# A nanobody against a PqqD family protein

Target, a PqqD family protein from Mycoplasmatota: MKIKSDYVIKSIGEDIVVVPVKDEAVRFNGIISLNKTGQFLFKTLQNYDLEEGDLLKIVLDTYDVDEARAKKDIHTFIKKCQKHGLFN

Starting nanobody (VHH), numbered sequentially along the chain: DVQLVESGGGLVQAGGSLRVSCAASGRTFSRYTMGWFRQAPGKEREFVAAILIIVDRTYYADSVKGRFTISRDSAKNTVYLQMNSLKPEDTAVYYCAAVELGSRRGYDPESSYDYWGQGTQVTVSS

Backbone model:
């Protein structure tokens, strides 16, 4: 999994949103908001081609969360990215 | 801070093999992306290979895929670049580089890396 370079994250107040750039802006529908974990996963997947198990290992190393919560957060994030066509 | 020391460079005939090593100082080895770059005389430094230590994921420049293998020994805080089927165009100073996970940059631009070794010369004779 790798996120397309055609998207960037932008801070609007306390909110973090995914916005398209270039030609992708013509096809993009709606606004995608991310929490802190989602922002981290987004940037990580823009930089590295990784699998769900890799993301779990990275999240557990980076954050003080249990494995069940991390799995849930990652799964939710991946579904959101798939729904909006963010993956290459 | 982390300090990087390359070793294992030398002279080798075309078609031959060589392994270079990068020893990293520090207790946070698992949190690094380690990369190899090379610079031939009169050329810009270019990406060769990278390893994301925590998940053991490897990445290669197209010019070295199938010939070079990056690996690690975490007990020794060391990264290796095994170079097989060497060509004269592989002649360069090879640099080890490192960046902590979470820098939020790619693995292939040299600007992504915060720490650099001094380099080791690899010379491939025809």
């Amino acid at each position: 999994m790798k996120i397309k370079s055609d998207y960037v994250i932008k801070s609007i107040g306390e909110d973090i949103v995914v916005v398209p750039v270039k030609d992708e802006a013509v096809r993009f529908n709606g606004i995608i908001s991310l929490n802190k974990t989602g922002q981290f996963l987004f940037k990580t997947l823009q930089n590295y081609d990784l699998e769900e198990g890799d993301l779990l290992k990275i999240v557990l190393d980076t954050y003080d969360v249990d494995e069940a919560r991390a799995k849930k957060d990652i799964h939710t994030f991946i579904k959101k990215c798939q729904k909006h066509g963010l993956f290459n | 801070d982390v300090q990087l020391v390359e070793s294992g460079g030398g002279l080798v005939q075309a078609g031959g093999s060589l392994r270079v090593s990068c020893a990293a100082s520090g207790r946070t080895f698992s949190r690094y992306t380690m990369g190899w770059f090379r610079q031939a005389p009169g050329k810009e430094r270019e990406f060769v290979a990278a390893i994301l230590i925590i998940v053991d994921r490897t990445y290669y420049a197209d010019s070295v895929k199938g010939r070079f293998t990056i690996s690690r020994d975490s007990a020794k805080n060391t990264v290796y670049l095994q170079m097989n089927s060497l060509k004269p165009e592989d002649t360069a100073v090879y640099y080890c580089a490192a960046v902590e996970l979470g820098s939020r940059r790619g693995y292939d631009p040299e600007s992504s890396y915060d720490y650099w070794g001094q380099g080791t010369q690899v010379t491939v004779s025809s």

All structures and binding outcomes here are computational predictions, and none comes from an assay.

## CDR2 and the target's helical surface

Step 1 makes R57N in the starting nanobody, which serves as the reference, and predicted affinity falls sharply. Arg57 in CDR2 lies against the target's Leu50 and Asp54, forming a salt bridge with the latter. Asparagine is shorter and neutral, so it probably lacks both the reach and the charge for this role. The variant has no reliable pose, and the reference keeps arginine.

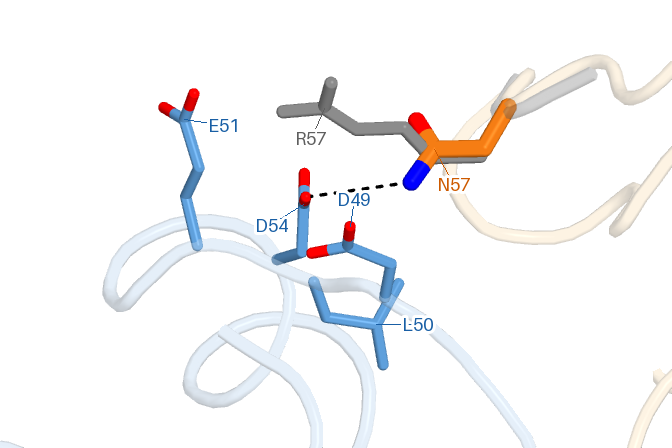
R57N beside target Leu50 and Asp54, with the old side chain gray, the new one orange and target residues blue. The close-ups each come from a single predicted structure, whose polar contacts are dashed; a bond that most other predictions lack is treated as absent in the text.

In step 2, I54Y makes the modelled interaction much weaker. The nanobody's Ile54, also in CDR2, rests on the target's helical residues Lys57, Ile58 and Asp61. A compact hydrocarbon suits Ile58 and the nonpolar stem of a lysine. A large ring may be harder to accommodate, although no dependable pose emerges to show how.

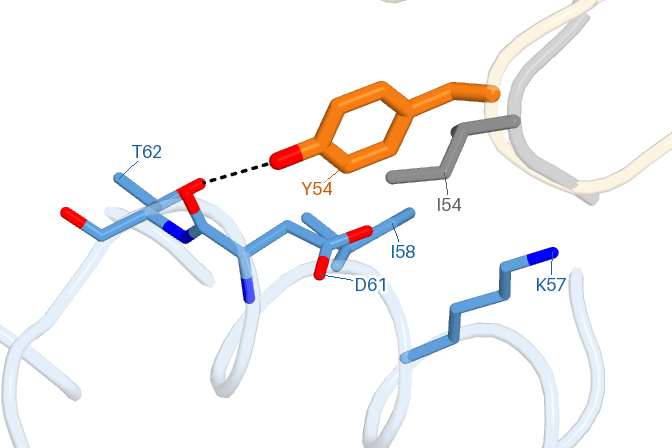
I54Y with target Lys57, Ile58, Asp61 and Thr62.

## The surroundings of target Tyr48

Step 3 combines R31K/L52H/L101Y/G106I and is expected to hurt greatly. In the reference, Arg31 of CDR1 pairs with the target's Asp61, and Leu52 of CDR2 covers target Tyr48 and Leu50. In CDR3, Leu101 touches target Ile58, while the Gly106 backbone hydrogen-bonds to target Asn47. Both leucines become polar aromatics, which may suit these greasy contacts poorly, but the variant cannot be placed with confidence and no one mutation can be blamed.

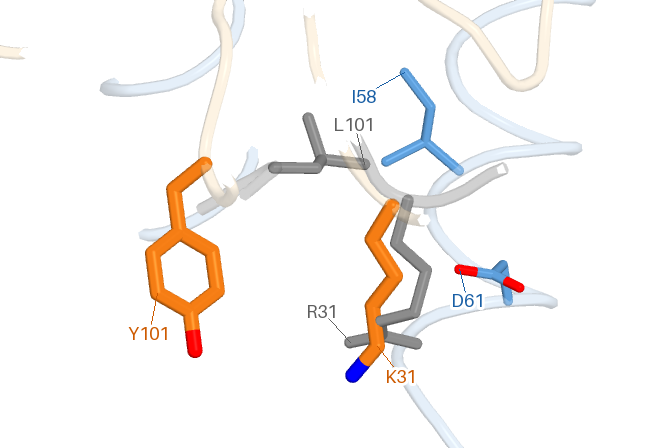
L101Y and R31K overlaid on the reference pose, with target Ile58 and Asp61.

T33K, in step 4, is expected to reduce affinity severely. Thr33 in CDR1 both hydrogen-bonds to and nestles against Tyr48, a loop residue of the target. The lysine variant finds no credible binding position. A plausible reading is that this spot needs a short hydroxyl side chain and has little use for a long, charged one.

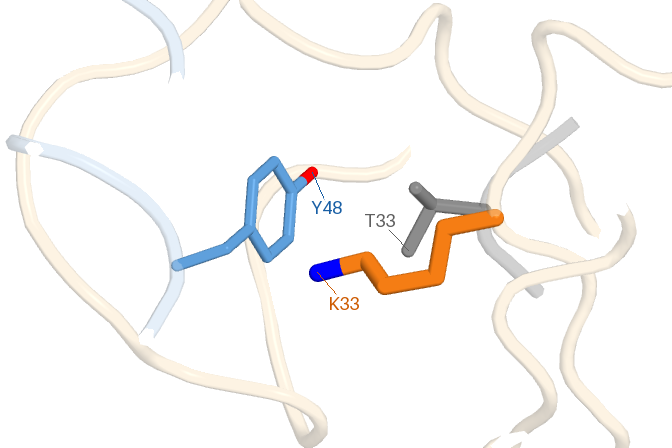
T33K next to target Tyr48.

With T33M/Y59R/G102I/R105L in step 5, predicted affinity drops steeply. Methionine removes the Thr33 hydroxyl. Arginine replaces Tyr59 of CDR2, which leans on target Tyr48 and hydrogen-bonds to the backbone of target Asp49. In CDR3, Gly102 only grazes target Phe40, and Arg105 binds target Asn47 through its backbone. Disturbing two partners of Tyr48 could explain the loss, but there is no trustworthy pose to confirm it.

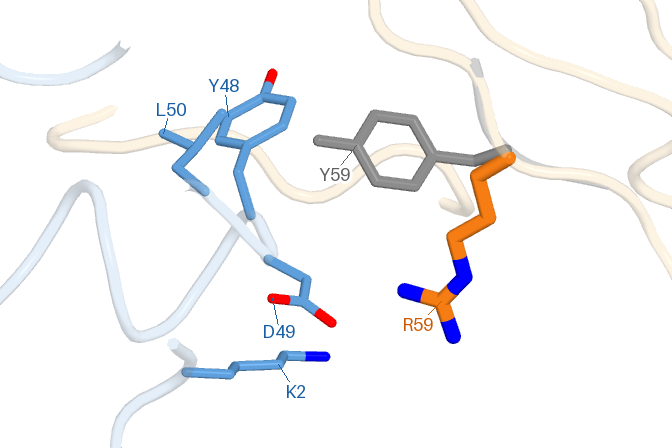
Y59R overlaid on the reference pose, with target Tyr48, Asp49 and Leu50.

Step 6 tests R31K/V55I/R57N/Y107L, and the modelled interaction becomes far weaker. Val55 in CDR2 fits against the target's Asp54, Lys57 and Ile58, and Tyr107 in CDR3 against target Tyr48. The new contacts cannot be resolved. R57N was very costly alone and could account for the result, so little is learned about the other three mutations.

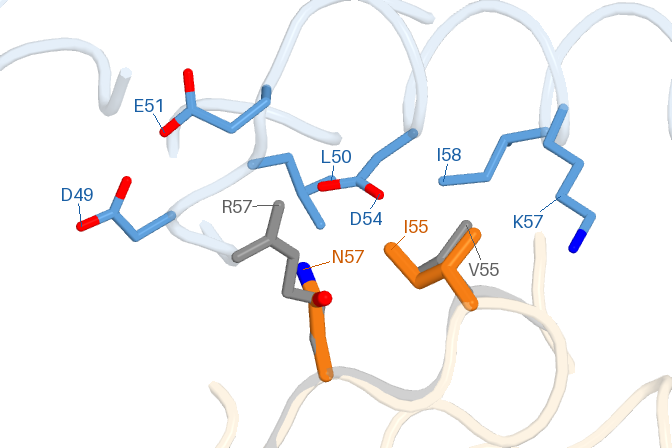
V55I and R57N overlaid on the reference pose, with target Leu50, Asp54, Lys57 and Ile58.

Step 7 introduces T33S/I54Y/L101F/R104L, which is expected to hurt. Ser33 preserves threonine's hydrogen bond and packing with target Tyr48. Tyr54 still meets target Lys57 and Asp61 and adds a backbone hydrogen bond to that lysine, but loses target Ile58. Phe101 spans target Phe40 and Ile58. Leu104 settles on target Thr44 and Tyr48, whereas Arg104 sat against the like-charged target Lys43.

Elsewhere, the nanobody's Tyr107 leaves Tyr48 for target Ser5 and Gln46, and its Tyr59 gains contact with target Asp49. The new contacts evidently do not pay for the changes. I54Y is a suspect, though the loss here is smaller than when it stood alone.

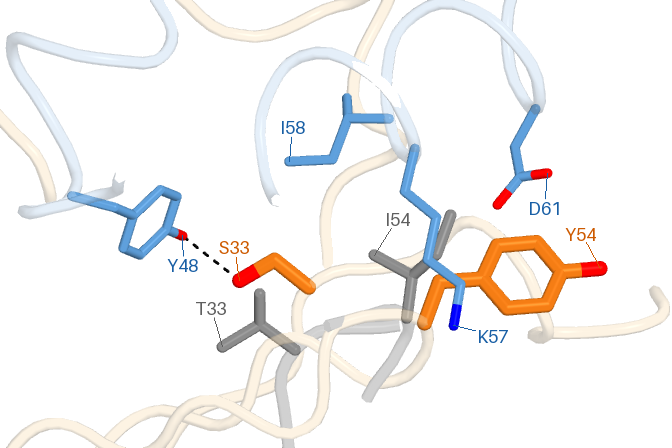
I54Y and T33S with target Tyr48, Lys57, Ile58 and Asp61.

## CDR2 near target Leu50 and Asp54

For L52E/R57Q/R105N/Y107D, step 8, predicted affinity falls a long way. Glu52 brings a charge where leucine covered target Tyr48 and Leu50, and Gln57 cannot form a salt bridge with target Asp54. The CDR3 mutations alter residues that met target Asn47 and Tyr48. No convincing pose results, but the added negative charge plausibly sits badly near the target's acidic Asp49, Glu51 and Asp54.

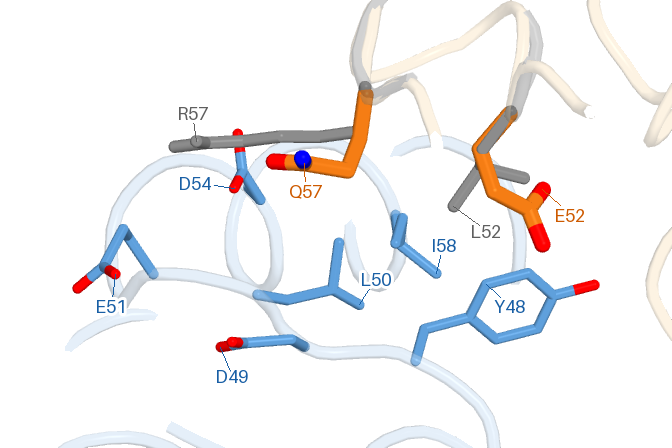
L52E and R57Q overlaid on the reference pose, with target Tyr48, Leu50, Glu51 and Asp54.

Step 9, T33Y/I54T/R57K/L101V, is expected to reduce affinity greatly. A bulky ring replaces the small threonine at target Tyr48, and both Ile54 and Leu101 shrink where they touched target Ile58. Lysine retains the charge that paired with target Asp54. Crowding in one place and thinner packing in another may be responsible, but with the pose uncertain the mutations cannot be judged separately. The starting nanobody remains the reference.

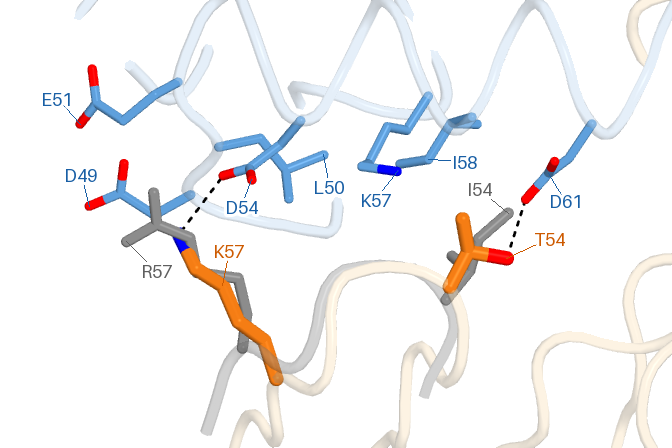
I54T and R57K with target Leu50, Asp54, Lys57, Ile58 and Asp61.

## CDR3 and the edge of the interface

In step 10, Y107N makes the modelled interaction stronger, and the variant becomes the reference. Tyr107 lay on target Tyr48, whereas Asn107 has no lasting contact with the target. Meanwhile the nanobody's Tyr59 gains packing on target Asp49, and its Arg104 is no longer close to target Lys43. The benefit therefore seems indirect: CDR3 may settle differently, easing the repulsion between two positive charges.

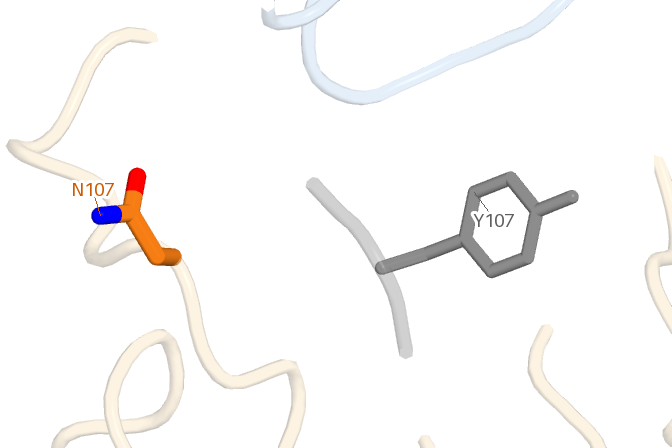
Y107N, with the previous nanobody overlaid on the new pose and no target residue near enough to draw.

Step 11 adds M34V/I53L/R57K/G106D, and predicted affinity rises, so all four are carried into the reference. The nanobody's Lys57 keeps arginine's salt bridge to target Asp54 and its packing on target Leu50, though it no longer packs on the aspartate. Position 34 in CDR1 and position 53 in CDR2 make no stable target contact before or after. Asp106 just brushes target Asn47, where glycine by now had no persistent contact. These contacts do not explain the gain, and no mutation can be credited alone.

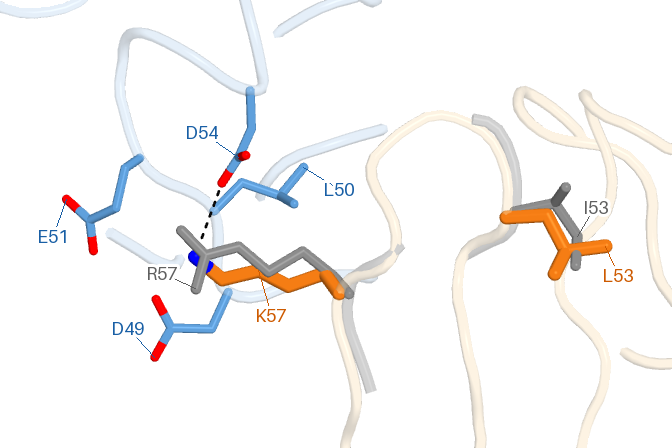
R57K and I53L, with target Asp49, Leu50, Glu51 and Asp54.

## Nanobody positions 52 and 106

L52S/V99I/D106N/D114S, in step 12, is expected to hurt badly. The three CDR3 positions are peripheral: Val99 skims target Tyr48, Asp106 skims target Asn47, and Asp114 has no regular partner on the target. Leu52, in contrast, bears directly on target Tyr48 and Leu50. Its replacement by a small polar serine is the likeliest cause, though the variant gives no reliable structure.

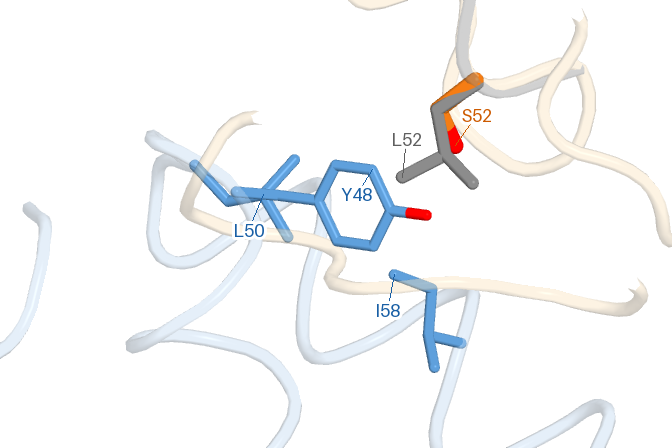
L52S overlaid on the reference pose, with target Tyr48, Leu50 and Ile58.

Step 13 makes L52T alone, and the modelled interaction gets much weaker, again without a well-defined pose. Threonine is shorter and more polar than leucine and probably cannot cover target Tyr48 and Leu50 as well. This position is thus sensitive in its own right, which fits the earlier losses in variants carrying histidine, glutamate or serine there.

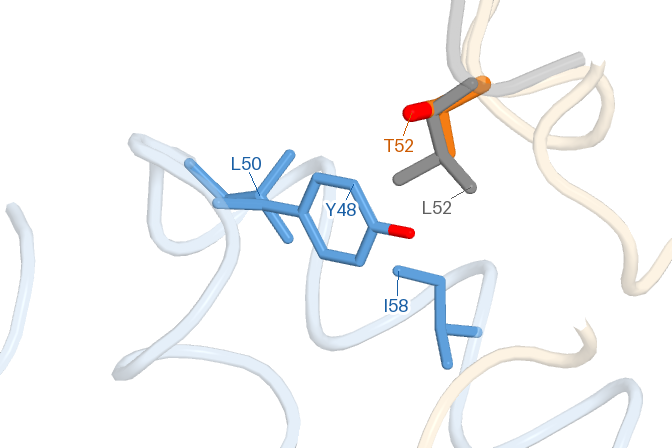
L52T with target Tyr48, Leu50 and Ile58.

With D106S in step 14, predicted affinity stays about level. Aspartate's faint contact with target Asn47 disappears, and serine makes no steady replacement. Neither that contact nor the negative charge appears to contribute much. The reference keeps Asp106.

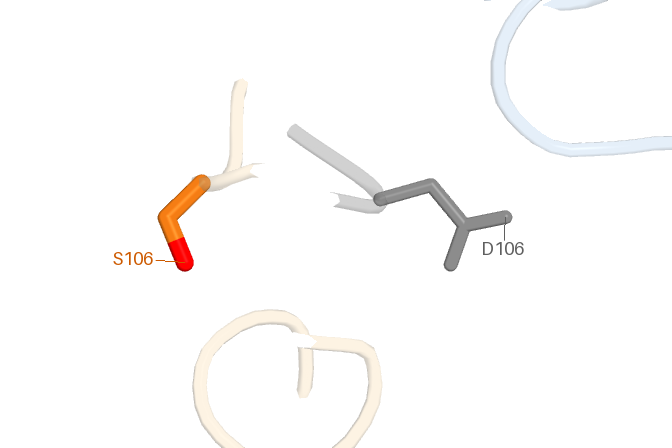
D106S, with the previous nanobody overlaid on the new pose and no target residue within drawing range.

## CDR2 contacts and the CDR3 loop

Step 15 brings L52F/Y59I/G102D/R105S and is expected to reduce affinity sharply. Phe52 remains hydrophobic but is larger and flatter than the leucine on target Tyr48 and Leu50. Ile59 lacks the hydroxyl for bonding to the target's Asp49 backbone. Asp102 puts a charge near target Phe40, while Arg105 no longer had a stable target contact to lose. Shape may matter at position 52 as well as hydrophobicity, but this combination, which has no dependable pose, cannot establish that.

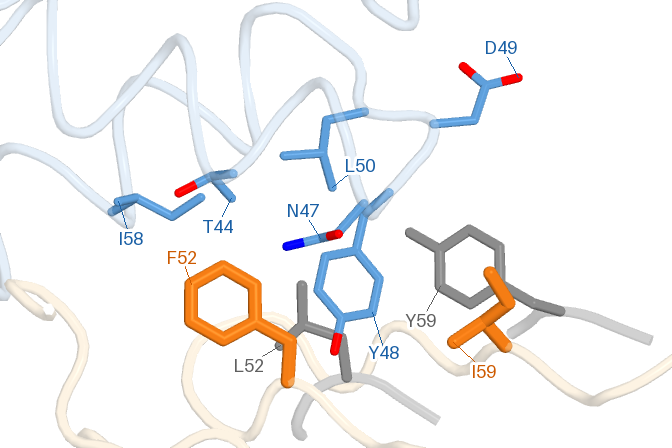
L52F and Y59I with target Tyr48, Asp49, Leu50 and Ile58.

In step 16, K57R/V99G/E110P/D114S sends predicted affinity far down. The restored Arg57 keeps lysine's contacts with target Leu50 and Asp54. Gly99 gives up a marginal touch on target Tyr48, and CDR3 positions 110 and 114 stay clear of the target. Two hydrogen bonds vanish elsewhere, one from Arg31 to target Thr62 and a backbone bond between Ile54 and target Lys57. Glycine and proline alter backbone flexibility, so a reshaped CDR3 may shift the whole nanobody, although no mutation is isolated.

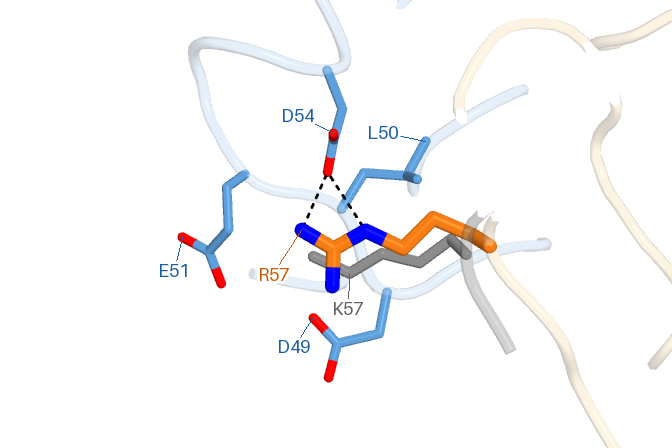
K57R with target Asp49, Leu50, Glu51 and Asp54.

D106N, step 17, leaves the modelled interaction essentially unchanged, and the reference stands. Asparagine brushes target Asn47 just as aspartate does. Like the serine variant, it suggests that charge matters little here, and it makes D106N an unlikely cause of the loss in step 12.

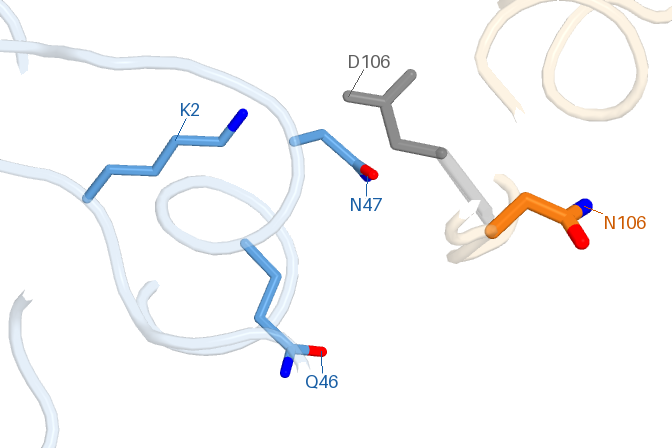
D106N with target Lys2, Gln46 and Asn47.

Step 18 tests Y59I by itself, and predicted affinity falls. Isoleucine still touches target Tyr48 but loses tyrosine's packing and hydrogen bond with target Asp49. The nanobody's Lys57 takes up contact with Asp49, including a bond to its backbone, and gives up the salt bridge to target Asp54. Tyr59 thus seems both to hold the target loop and to leave the lysine free to pair with its acid.

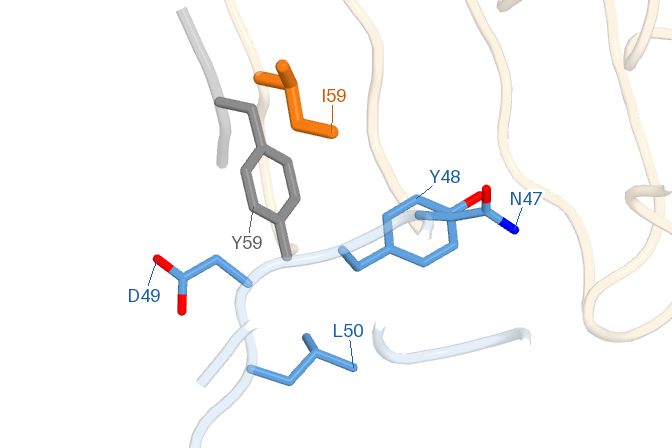
Y59I with target Asn47, Tyr48, Asp49 and Leu50.

## What the predictions favor

The best design is the reference from step 11, carrying M34V/I53L/R57K/G106D/Y107N. Its predicted affinity is far above that of the starting nanobody, and its modelled interface is moderately confident.

Final sequence: DVQLVESGGGLVQAGGSLRVSCAASGRTFSRYTVGWFRQAPGKEREFVAAILLIVDKTYYADSVKGRFTISRDSAKNTVYLQMNSLKPEDTAVYYCAAVELGSRRDNDPESSYDYWGQGTQVTVSS

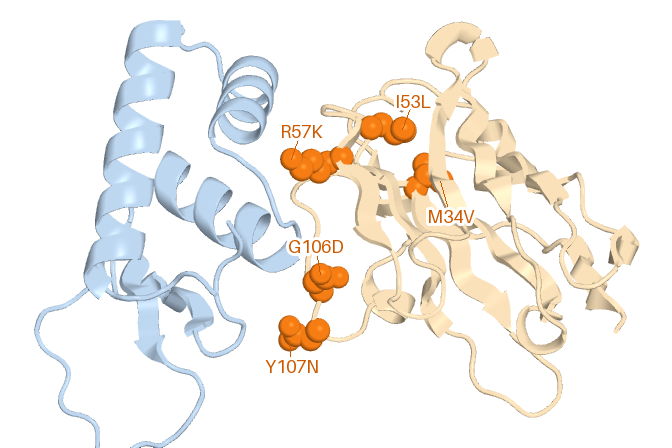
The final complex, with the target pale blue, the nanobody pale orange and side chains that differ from the start as orange spheres.

At the target's Tyr48–Leu50 loop, the predictions favor a small hydroxyl side chain at nanobody position 33, leucine at 52, and tyrosine at 59 to reach the Asp49 backbone. Target Asp54 calls for a long, positive side chain at position 57, where lysine and arginine both form the salt bridge.

Along the target's helical surface, the preferred design sets aliphatic Ile54, Val55 and Leu101 around target Ile58, with Leu101 also reaching target Phe40. Its Arg31 engages target Asp61 and Thr62. The needs at positions 31, 55 and 101 are less certain, since they change only in combinations. At the periphery, asparagine is preferred to tyrosine at 107, and 106 accepts aspartate, asparagine or serine.

The predictions argue against long or bulky residues at nanobody position 33, polar ones at 52, tyrosine at 54, neutral amides at 57 and an aliphatic replacement at 59. More tentatively, they favor keeping positive charge away from target Lys43 and taking care with glycine or proline mutations in CDR3, even at positions that hardly meet the target.